The target was ribonuclease HII from Gammaproteobacteria.

Target sequence: MKLLAGVDEVGRGPVAGPVVAAAVILKEDHQISGLRDSKTLSSLRRRELVKDIKKGSIAWNIGIVSSKKIDRINILQSSLLAMKKAIEGLNTKPEFILVDGIYLPKTNIPGRAIIKGDTKCESIMAASIVAKIYRDKLMIELSKKYKNYSFQLNKGYLTKVHLEAIKKYGPCKEHRISFRPIKDKEYK

Starting minibinder sequence: GYSYERSIEEIVDLSGGEELDMQYYAADYVREDMGIRDEDEFYAVLARVLADVRALAAARRAQ

Computed backbone of the complex, before any changes:
């Protein structure tokens, strides 16, 4: 199977910011050093792989679903929607999709969900890295706009410092109001 | 992997010396490469790493 897209998402756990998915179709003869063992690489080295992945791919794309949309349709449907957007925006239509996890987004393309796929399939490993780096950049940008929550450090995850900031300043527009402990002002 | 000093240099290079980017890369280094998961320890170590990152960035600007 030659046009195989790997798909993964990042950002289900944070209480702020979007969920981001990536879809990647790798070239059969890609020479992306370190991809298969990327979990053993330093974080700095893994970030450099994004350039190699883009060069070694036939196609790649990003899908993003906002915190407000997450509040409307929930995190599972938002993750599936982000993955659907990533797949459908590919400039080359894949013949098959491999999706990290349990659930397969609804598309016209046959596919398979693979539990822990980011440890098993190179195209999913590539998608995982691309999605993470893209979402991290978005969170740095959000930290410049919403300066009180240290999003550049916590990426929207609920750390003790993040919770204290929510208690002190209230949630910002990027917080997922449907998530605990923000829901019904449980942080108080 | 990189030595500590090489990691500090890489953080400065990747961030371009910008404060929020330095914080992002340093935090990732402490969490992922140094493997520190305890939140109190994370911030203590991060403060030390950032001090070294900021010092190197400042030294490079002075040249």
């Amino acid at each position: 199977m030659k046009l195989l897209a790997g798909v993964d998402e990042v950002g289900r756990g944070p209480v702020a910011g979007p969920v981001v998915a990536a879809a990647v179709i790798l070239k059969e003869d890609h020479q992306i050093s370190g991809l298969r063992d990327s979990k053993t690489l330093s974080s700095l080295r893994r970030r450099e792989l994004v350039k190699d992945i883009k060069k070694g791919s036939i196609a790649w794309n990003i899908g993003i679903v906002s915190s407000k949309k997450i509040d409307r349709i929930n995190i599972l449907q938002s993750s599936l929607l982000a993955m659907k957007k990533a797949i459908e925006g590919l400039n080359t239509k894949p013949e098959f999709i491999l999706v990290d996890g349990i659930y397969l987004p609804k598309t016209n393309i046959p596919g398979r969900a693979i539990i822990k796929g980011d440890t098993k399939c190179e195209s999913i490993m590539a998608a995982s890295i691309v999605a993470k780096i893209y979402r991290d950049k978005l969170m740095i940008e959000l930290s410049k706009k919403y300066k009180n929550y240290s999003f550049q450090l916590n990426k929207g995850y609920l750390t003790k410092v993040h919770l204290e900031a929510i208690k002190k300043y209230g949630p910002c527009k990027e917080h997922r109001i449907s998530f605990r402990p923000i829901k019904d002002k449980e942080y108080k | 992997g990189y030595s500590y000093e090489r990691s500090i240099e890489e953080i400065v290079d990747l961030s371009g010396g910008e404060e929020l980017d330095m914080q992002y890369y340093a935090a990732d280094y402490v969490r992922e490469d140094m493997g520190i998961r305890d939140e109190d320890e994370f911030y203590a170590v991060l403060a030390r790493v950032l001090a070294d990152v900021r010092a190197l960035a400042a030294a490079r600007r002075a040249q």

All structures and outcomes below were computed, and none was checked by experiment.

The first design combined p.Gln23Ser and p.Arg31Ile in the binder's second helix, and predicted affinity fell far below that of the starting baseline. Gln23 had hydrogen-bonded to target Gln152, and Arg31 to the backbone of target Leu153, despite lying near the like-charged Lys155. The variant could not be placed reliably on the target. Losing those bonds may have been responsible, but neither edit could be blamed alone.

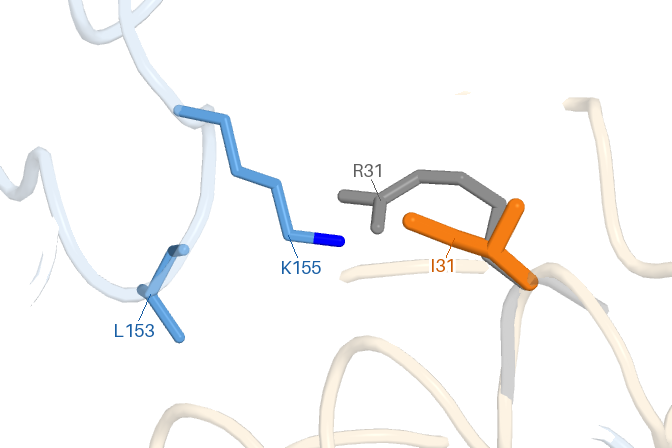
The p.Arg31Ile edit is overlaid on the earlier pose beside target Leu153 and Lys155, with the old side chain gray, the new one orange and target residues blue. Throughout, dashed lines are the polar contacts of just the one model drawn; the description keeps to bonds found in a majority of the models.

In the binder's third helix, p.Leu46Val was predicted to be an affinity-reducing edit. Leu46 had rested against target Leu153, whereas valine kept no stable contact with the target. Being one carbon shorter, it probably could not reach its hydrophobic partner, and a new hydrogen bond from binder Asp28 to target Ser43 did not compensate.

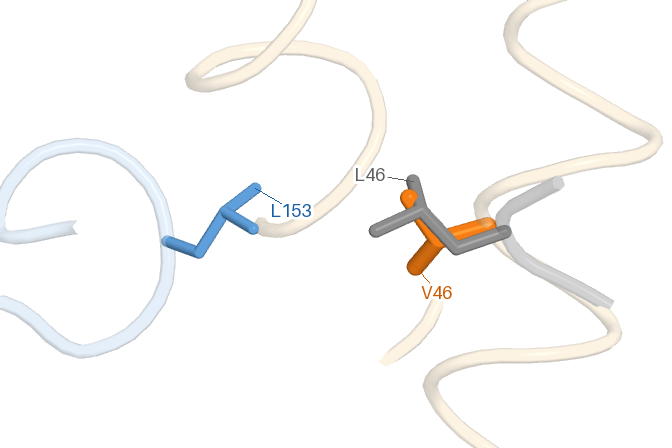
The p.Leu46Val edit is shown with target Leu153.

With p.Glu39Phe and p.Leu46Ala applied to the third helix, modelled binding was greatly reduced. Glu39 had lain against target Thr159 and Lys160 and hydrogen-bonded to the backbone of Lys160 and Val161. Phenylalanine cannot make those bonds, and alanine offers even less reach toward target Leu153 than valine. Either edit could have contributed, and no dependable complex emerged.

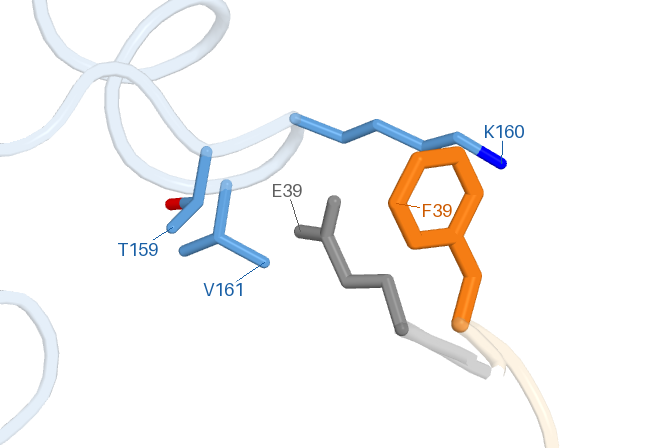
The p.Glu39Phe edit is overlaid on the earlier pose beside target Thr159, Lys160 and Val161.

Next came p.Tyr24Trp in the second helix, which sharply lowered predicted affinity. Tyr24 had hydrogen-bonded to target Arg47 and Asp136 while also touching Ile140 and Lys155. The tryptophan design had no well-defined binding mode. Its larger ring system, lacking the hydroxyl, may have fitted poorly among these mostly charged neighbors.

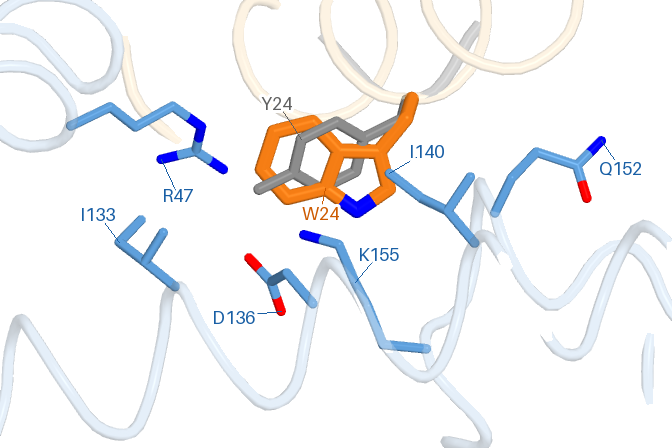
The p.Tyr24Trp edit is overlaid on the earlier pose among target Arg47, Asp136, Ile140 and Lys155.

Further along that helix, p.Asp33Ser was computed to be an affinity-reducing edit. Asp33 had sat against target Ser42 and Ser43, hydrogen-bonding to both the backbone and side chain of Ser43. The variant's placement was uncertain, but a short, neutral serine was plausibly a poor substitute for a carboxylate that can accept several bonds at once.

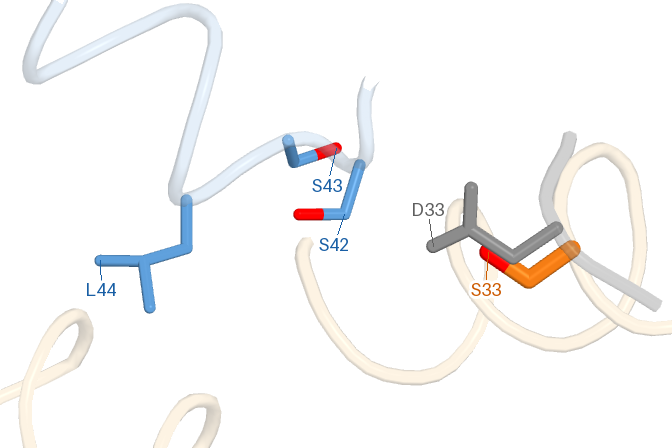
The p.Asp33Ser edit is shown with target Ser42, Ser43 and Leu44.

With p.Glu39Ile in the third helix, binding was expected to be much weaker. No trustworthy pose was found. Isoleucine can supply packing surface, but its side chain cannot replace the glutamate's hydrogen bonds to the backbone of target Lys160 and Val161, which suggested that those bonds mattered.

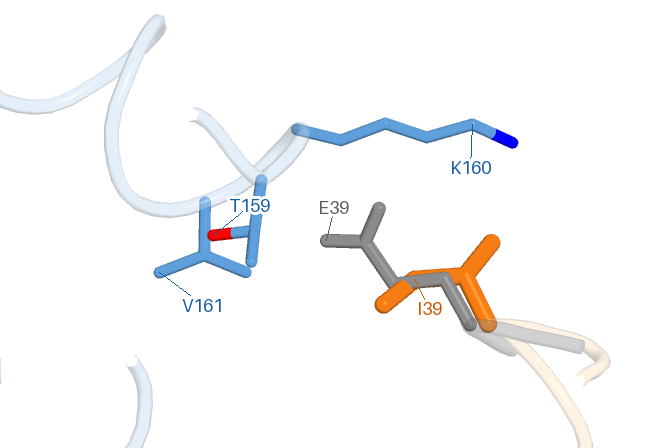
The p.Glu39Ile edit is overlaid on the earlier pose near target Thr159, Lys160 and Val161.

At the same position, p.Glu39Trp lowered predicted affinity far below the baseline. The binder again lacked a clear placement, so a larger surface offered no rescue. Both single edits here, like the earlier pair containing phenylalanine, were consistent with this stretch of target backbone needing a hydrogen-bond acceptor.

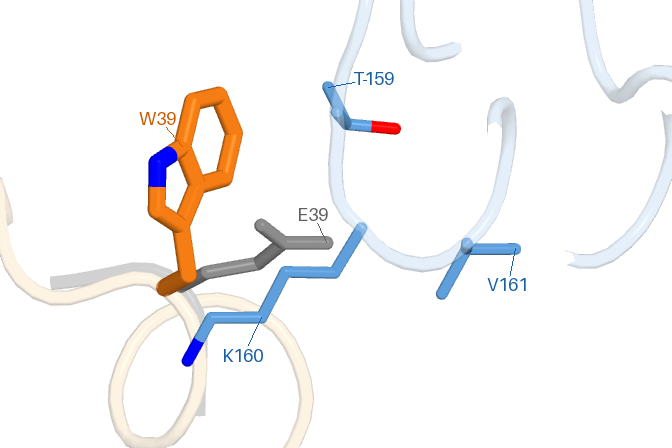
The p.Glu39Trp edit is overlaid on the earlier pose next to target Thr159, Lys160 and Val161.

Back in the second helix, p.Gln23His was modelled as a strongly affinity-reducing edit. The complex was too uncertain to show whether anything replaced the hydrogen bond to target Gln152. Histidine is also polar, but its rigid ring may not have reproduced glutamine's reach and geometry. This design showed that position 23 was sensitive even with binder Arg31 intact.

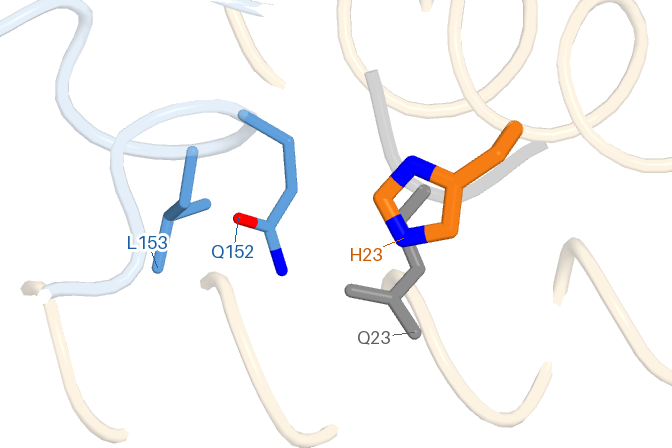
The p.Gln23His edit is shown with target Gln152 and Leu153.

With p.Tyr24Ser applied to the second helix, predicted binding was greatly enhanced. Serine gave up the tyrosine's bonds to target Arg47 and Asp136, stayed against Ile140 and hydrogen-bonded to Lys155. Elsewhere, binder Leu14 met target Arg47, and binder Glu32 formed a salt bridge with target Arg46. Removing the ring may have let the helices settle more closely, a reminder that a residue rich in contacts can still be an obstacle. This design became the baseline.

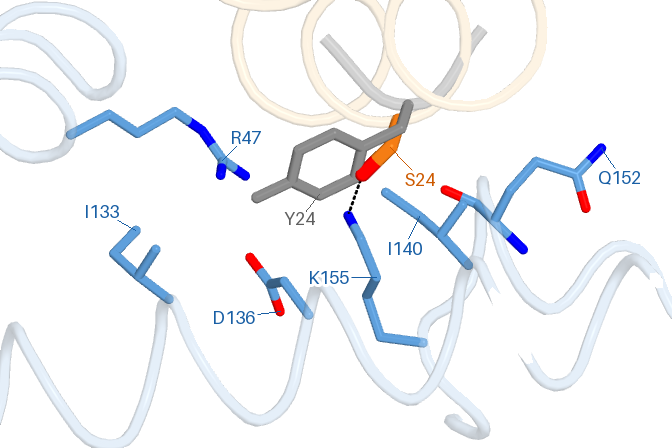
The p.Tyr24Ser edit is shown among target Arg47, Asp136, Ile140 and Lys155.

The following design carried p.Ser24Ile, and its predicted affinity dropped steeply from the new baseline. Isoleucine had no hydroxyl to offer target Lys155, and the binder found no convincing pose. Taken with tyrosine and tryptophan, this suggested that the site preferred a small polar residue, despite the nearby hydrophobic target Ile140.

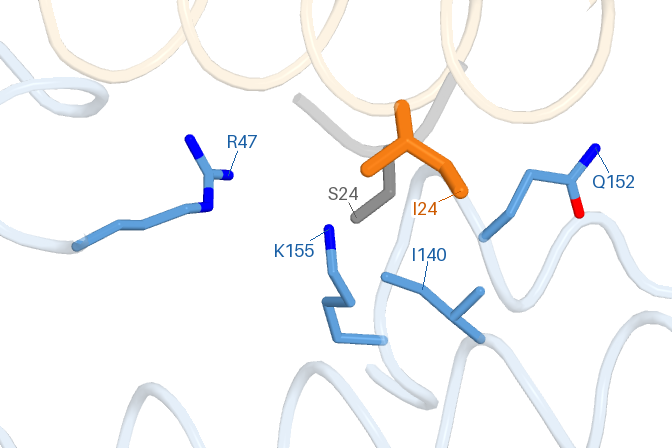
The p.Ser24Ile edit is shown with target Arg47, Ile140, Gln152 and Lys155.

One helical turn away, p.Asp28Ile was computed to be roughly affinity-neutral. Asp28 had formed salt bridges with target Arg47, Lys132 and Lys155, but also lay near the negative Asp136. Isoleucine instead leaned on Arg47 and Lys155, whose side chains have long nonpolar stems. That packing and the relief of repulsion may have balanced the lost bridges. The baseline kept aspartate.

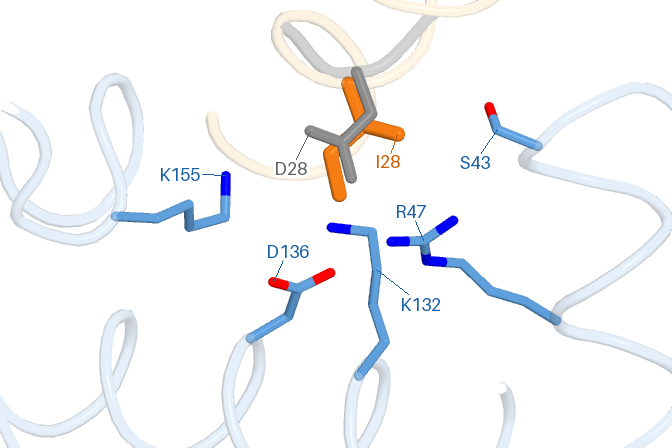
The p.Asp28Ile edit is shown among target Arg47, Lys132, Asp136 and Lys155.

With p.Glu10Val in the first helix and p.Tyr25Trp in the second, modelled binding was enhanced. Glu10 had touched target Leu44 while lying near the like-charged Glu48; valine contacted both without that repulsion. Trp25 kept the tyrosine's contact with target Arg47 and also reached Ile133. Binder Tyr2 gained contact with target Glu48, while binder Leu14 left target Leu44. Charge relief was a plausible contributor, but the edits were not tested separately. Both entered the baseline.

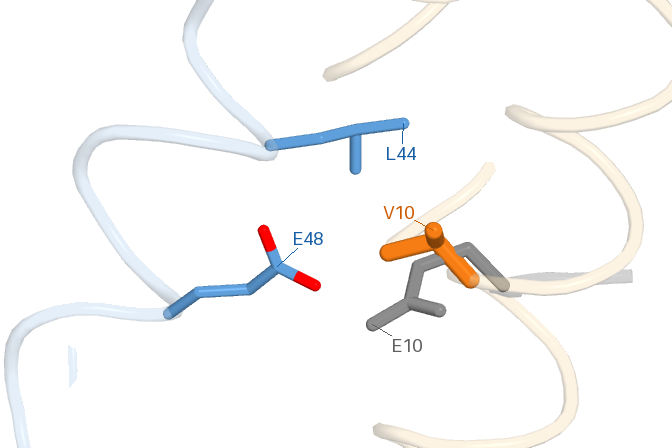
The p.Glu10Val edit is shown with target Leu44 and Glu48.

At the binder's amino terminus, p.Gly1Gln neither appreciably raised nor lowered predicted affinity. Glycine had made no lasting contact, whereas glutamine reached target Ser42. A contact from a presumably mobile chain end may have been worth little, and the edit was not kept.

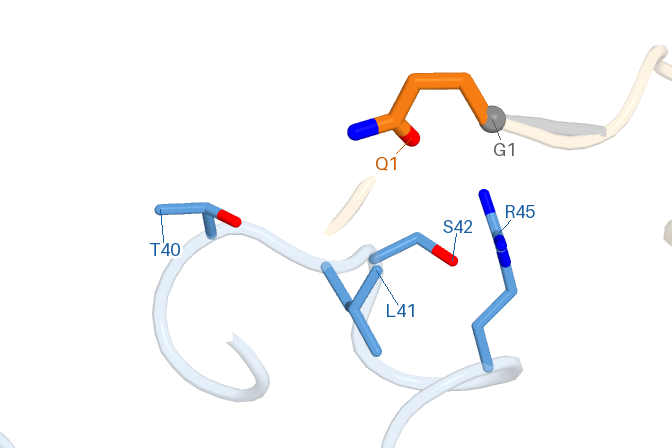
The p.Gly1Gln edit is shown with target Thr40, Leu41, Ser42 and Arg45.

In the second helix, p.Leu20Trp was predicted to be an affinity-reducing edit. Leucine had fitted against target Ile140, Lys144 and Gln152. Tryptophan lost Ile140, kept the others and added Ser143 and Lys147. Meanwhile, binder Ser24 lost its backbone hydrogen bond to target Lys155, and binder Asp28 its salt bridge to target Lys132. The bulky ring may have nudged the helix out of position, and leucine stayed.

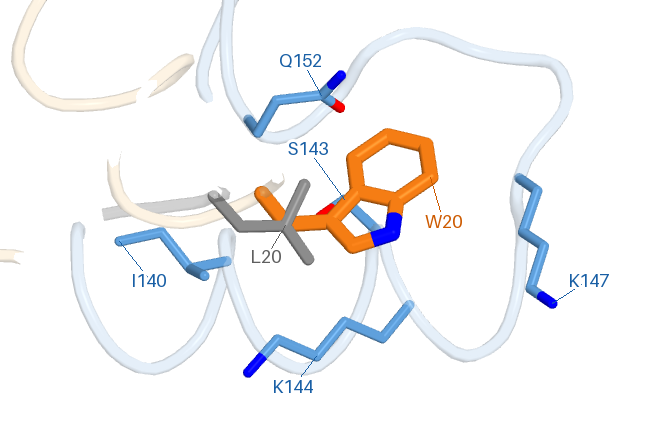
The p.Leu20Trp edit is shown with target Ile140, Ser143, Lys144, Lys147 and Gln152.

With p.Ile11Arg in the first helix, binding was expected to be greatly reduced. Isoleucine's hydrophobic contact with target Leu44 gave way to a positive charge near target Arg47. Binder Tyr2 also parted from target Glu48, and binder Leu20 from target Ile140. Repulsion and lost packing apparently outweighed a new salt bridge between binder Asp40 and target Lys160.

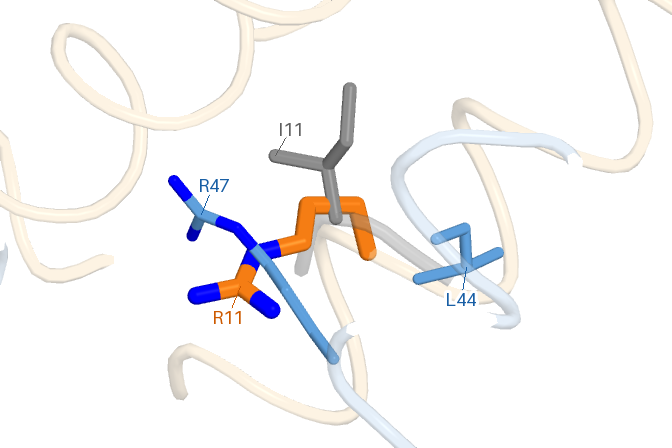
The p.Ile11Arg edit is shown with target Leu44 and Arg47.

Then came p.Trp25Ile in the second helix, which raised predicted affinity above the baseline. Isoleucine kept the contact with target Arg47 and gave up the one with Ile133. The contacts did not explain the gain, though they suggested that reaching Ile133 was dispensable. The edit was kept.

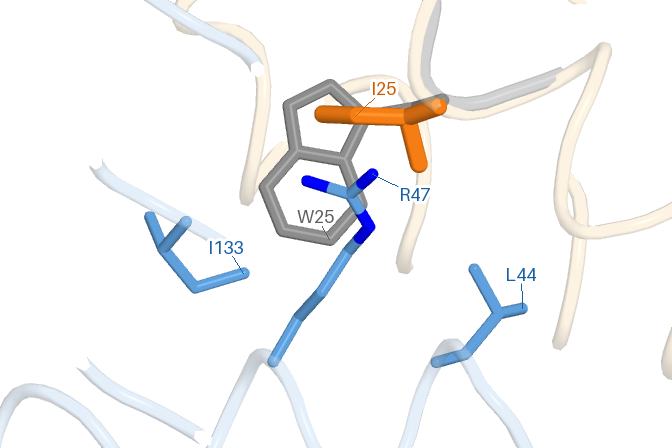
The p.Trp25Ile edit is shown with target Leu44, Arg47 and Ile133.

That design was the best overall. It differed from the start by p.Glu10Val, p.Tyr24Ser and p.Tyr25Ile, had a confidently modelled interface and was predicted to bind far better.

Final sequence: GYSYERSIEVIVDLSGGEELDMQSIAADYVREDMGIRDEDEFYAVLARVLADVRALAAARRAQ

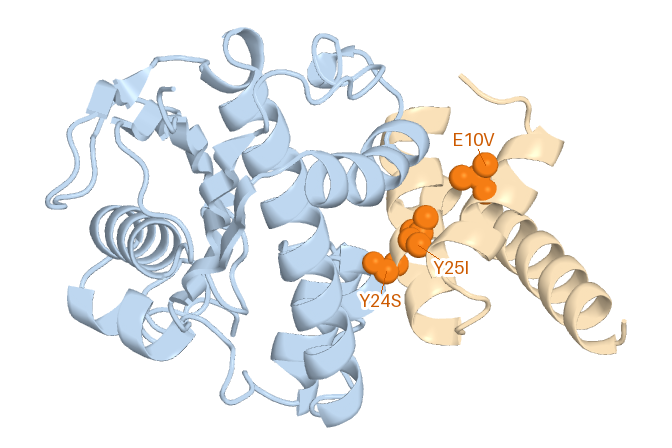
The final complex is shown with the target pale blue, the binder pale orange and the side chains that differ from the start as orange spheres.

Taken together, the predictions favored well-matched polar anchors on the binder: Gln23 for target Gln152, Asp33 for target Ser43, and Glu39 for the target backbone at Lys160 and Val161. Position 24 did best with a small polar serine facing target Ile140 and Lys155. Around these anchors, the predictions favored aliphatic packing, with Ile11 on target Leu44, Leu20 on target Ile140, Ile25 on target Arg47 and Leu46 on target Leu153. Binder Val10 appeared to suit target Leu44 and Glu48, although its own effect was never isolated, and positions 1 and 28 each tolerated the one alternative tried. The predictions argued against tryptophan at position 20, bulky or hydrophobic residues at 24, a positive charge at 11, a shorter side chain at 46, and trading away the polar anchors.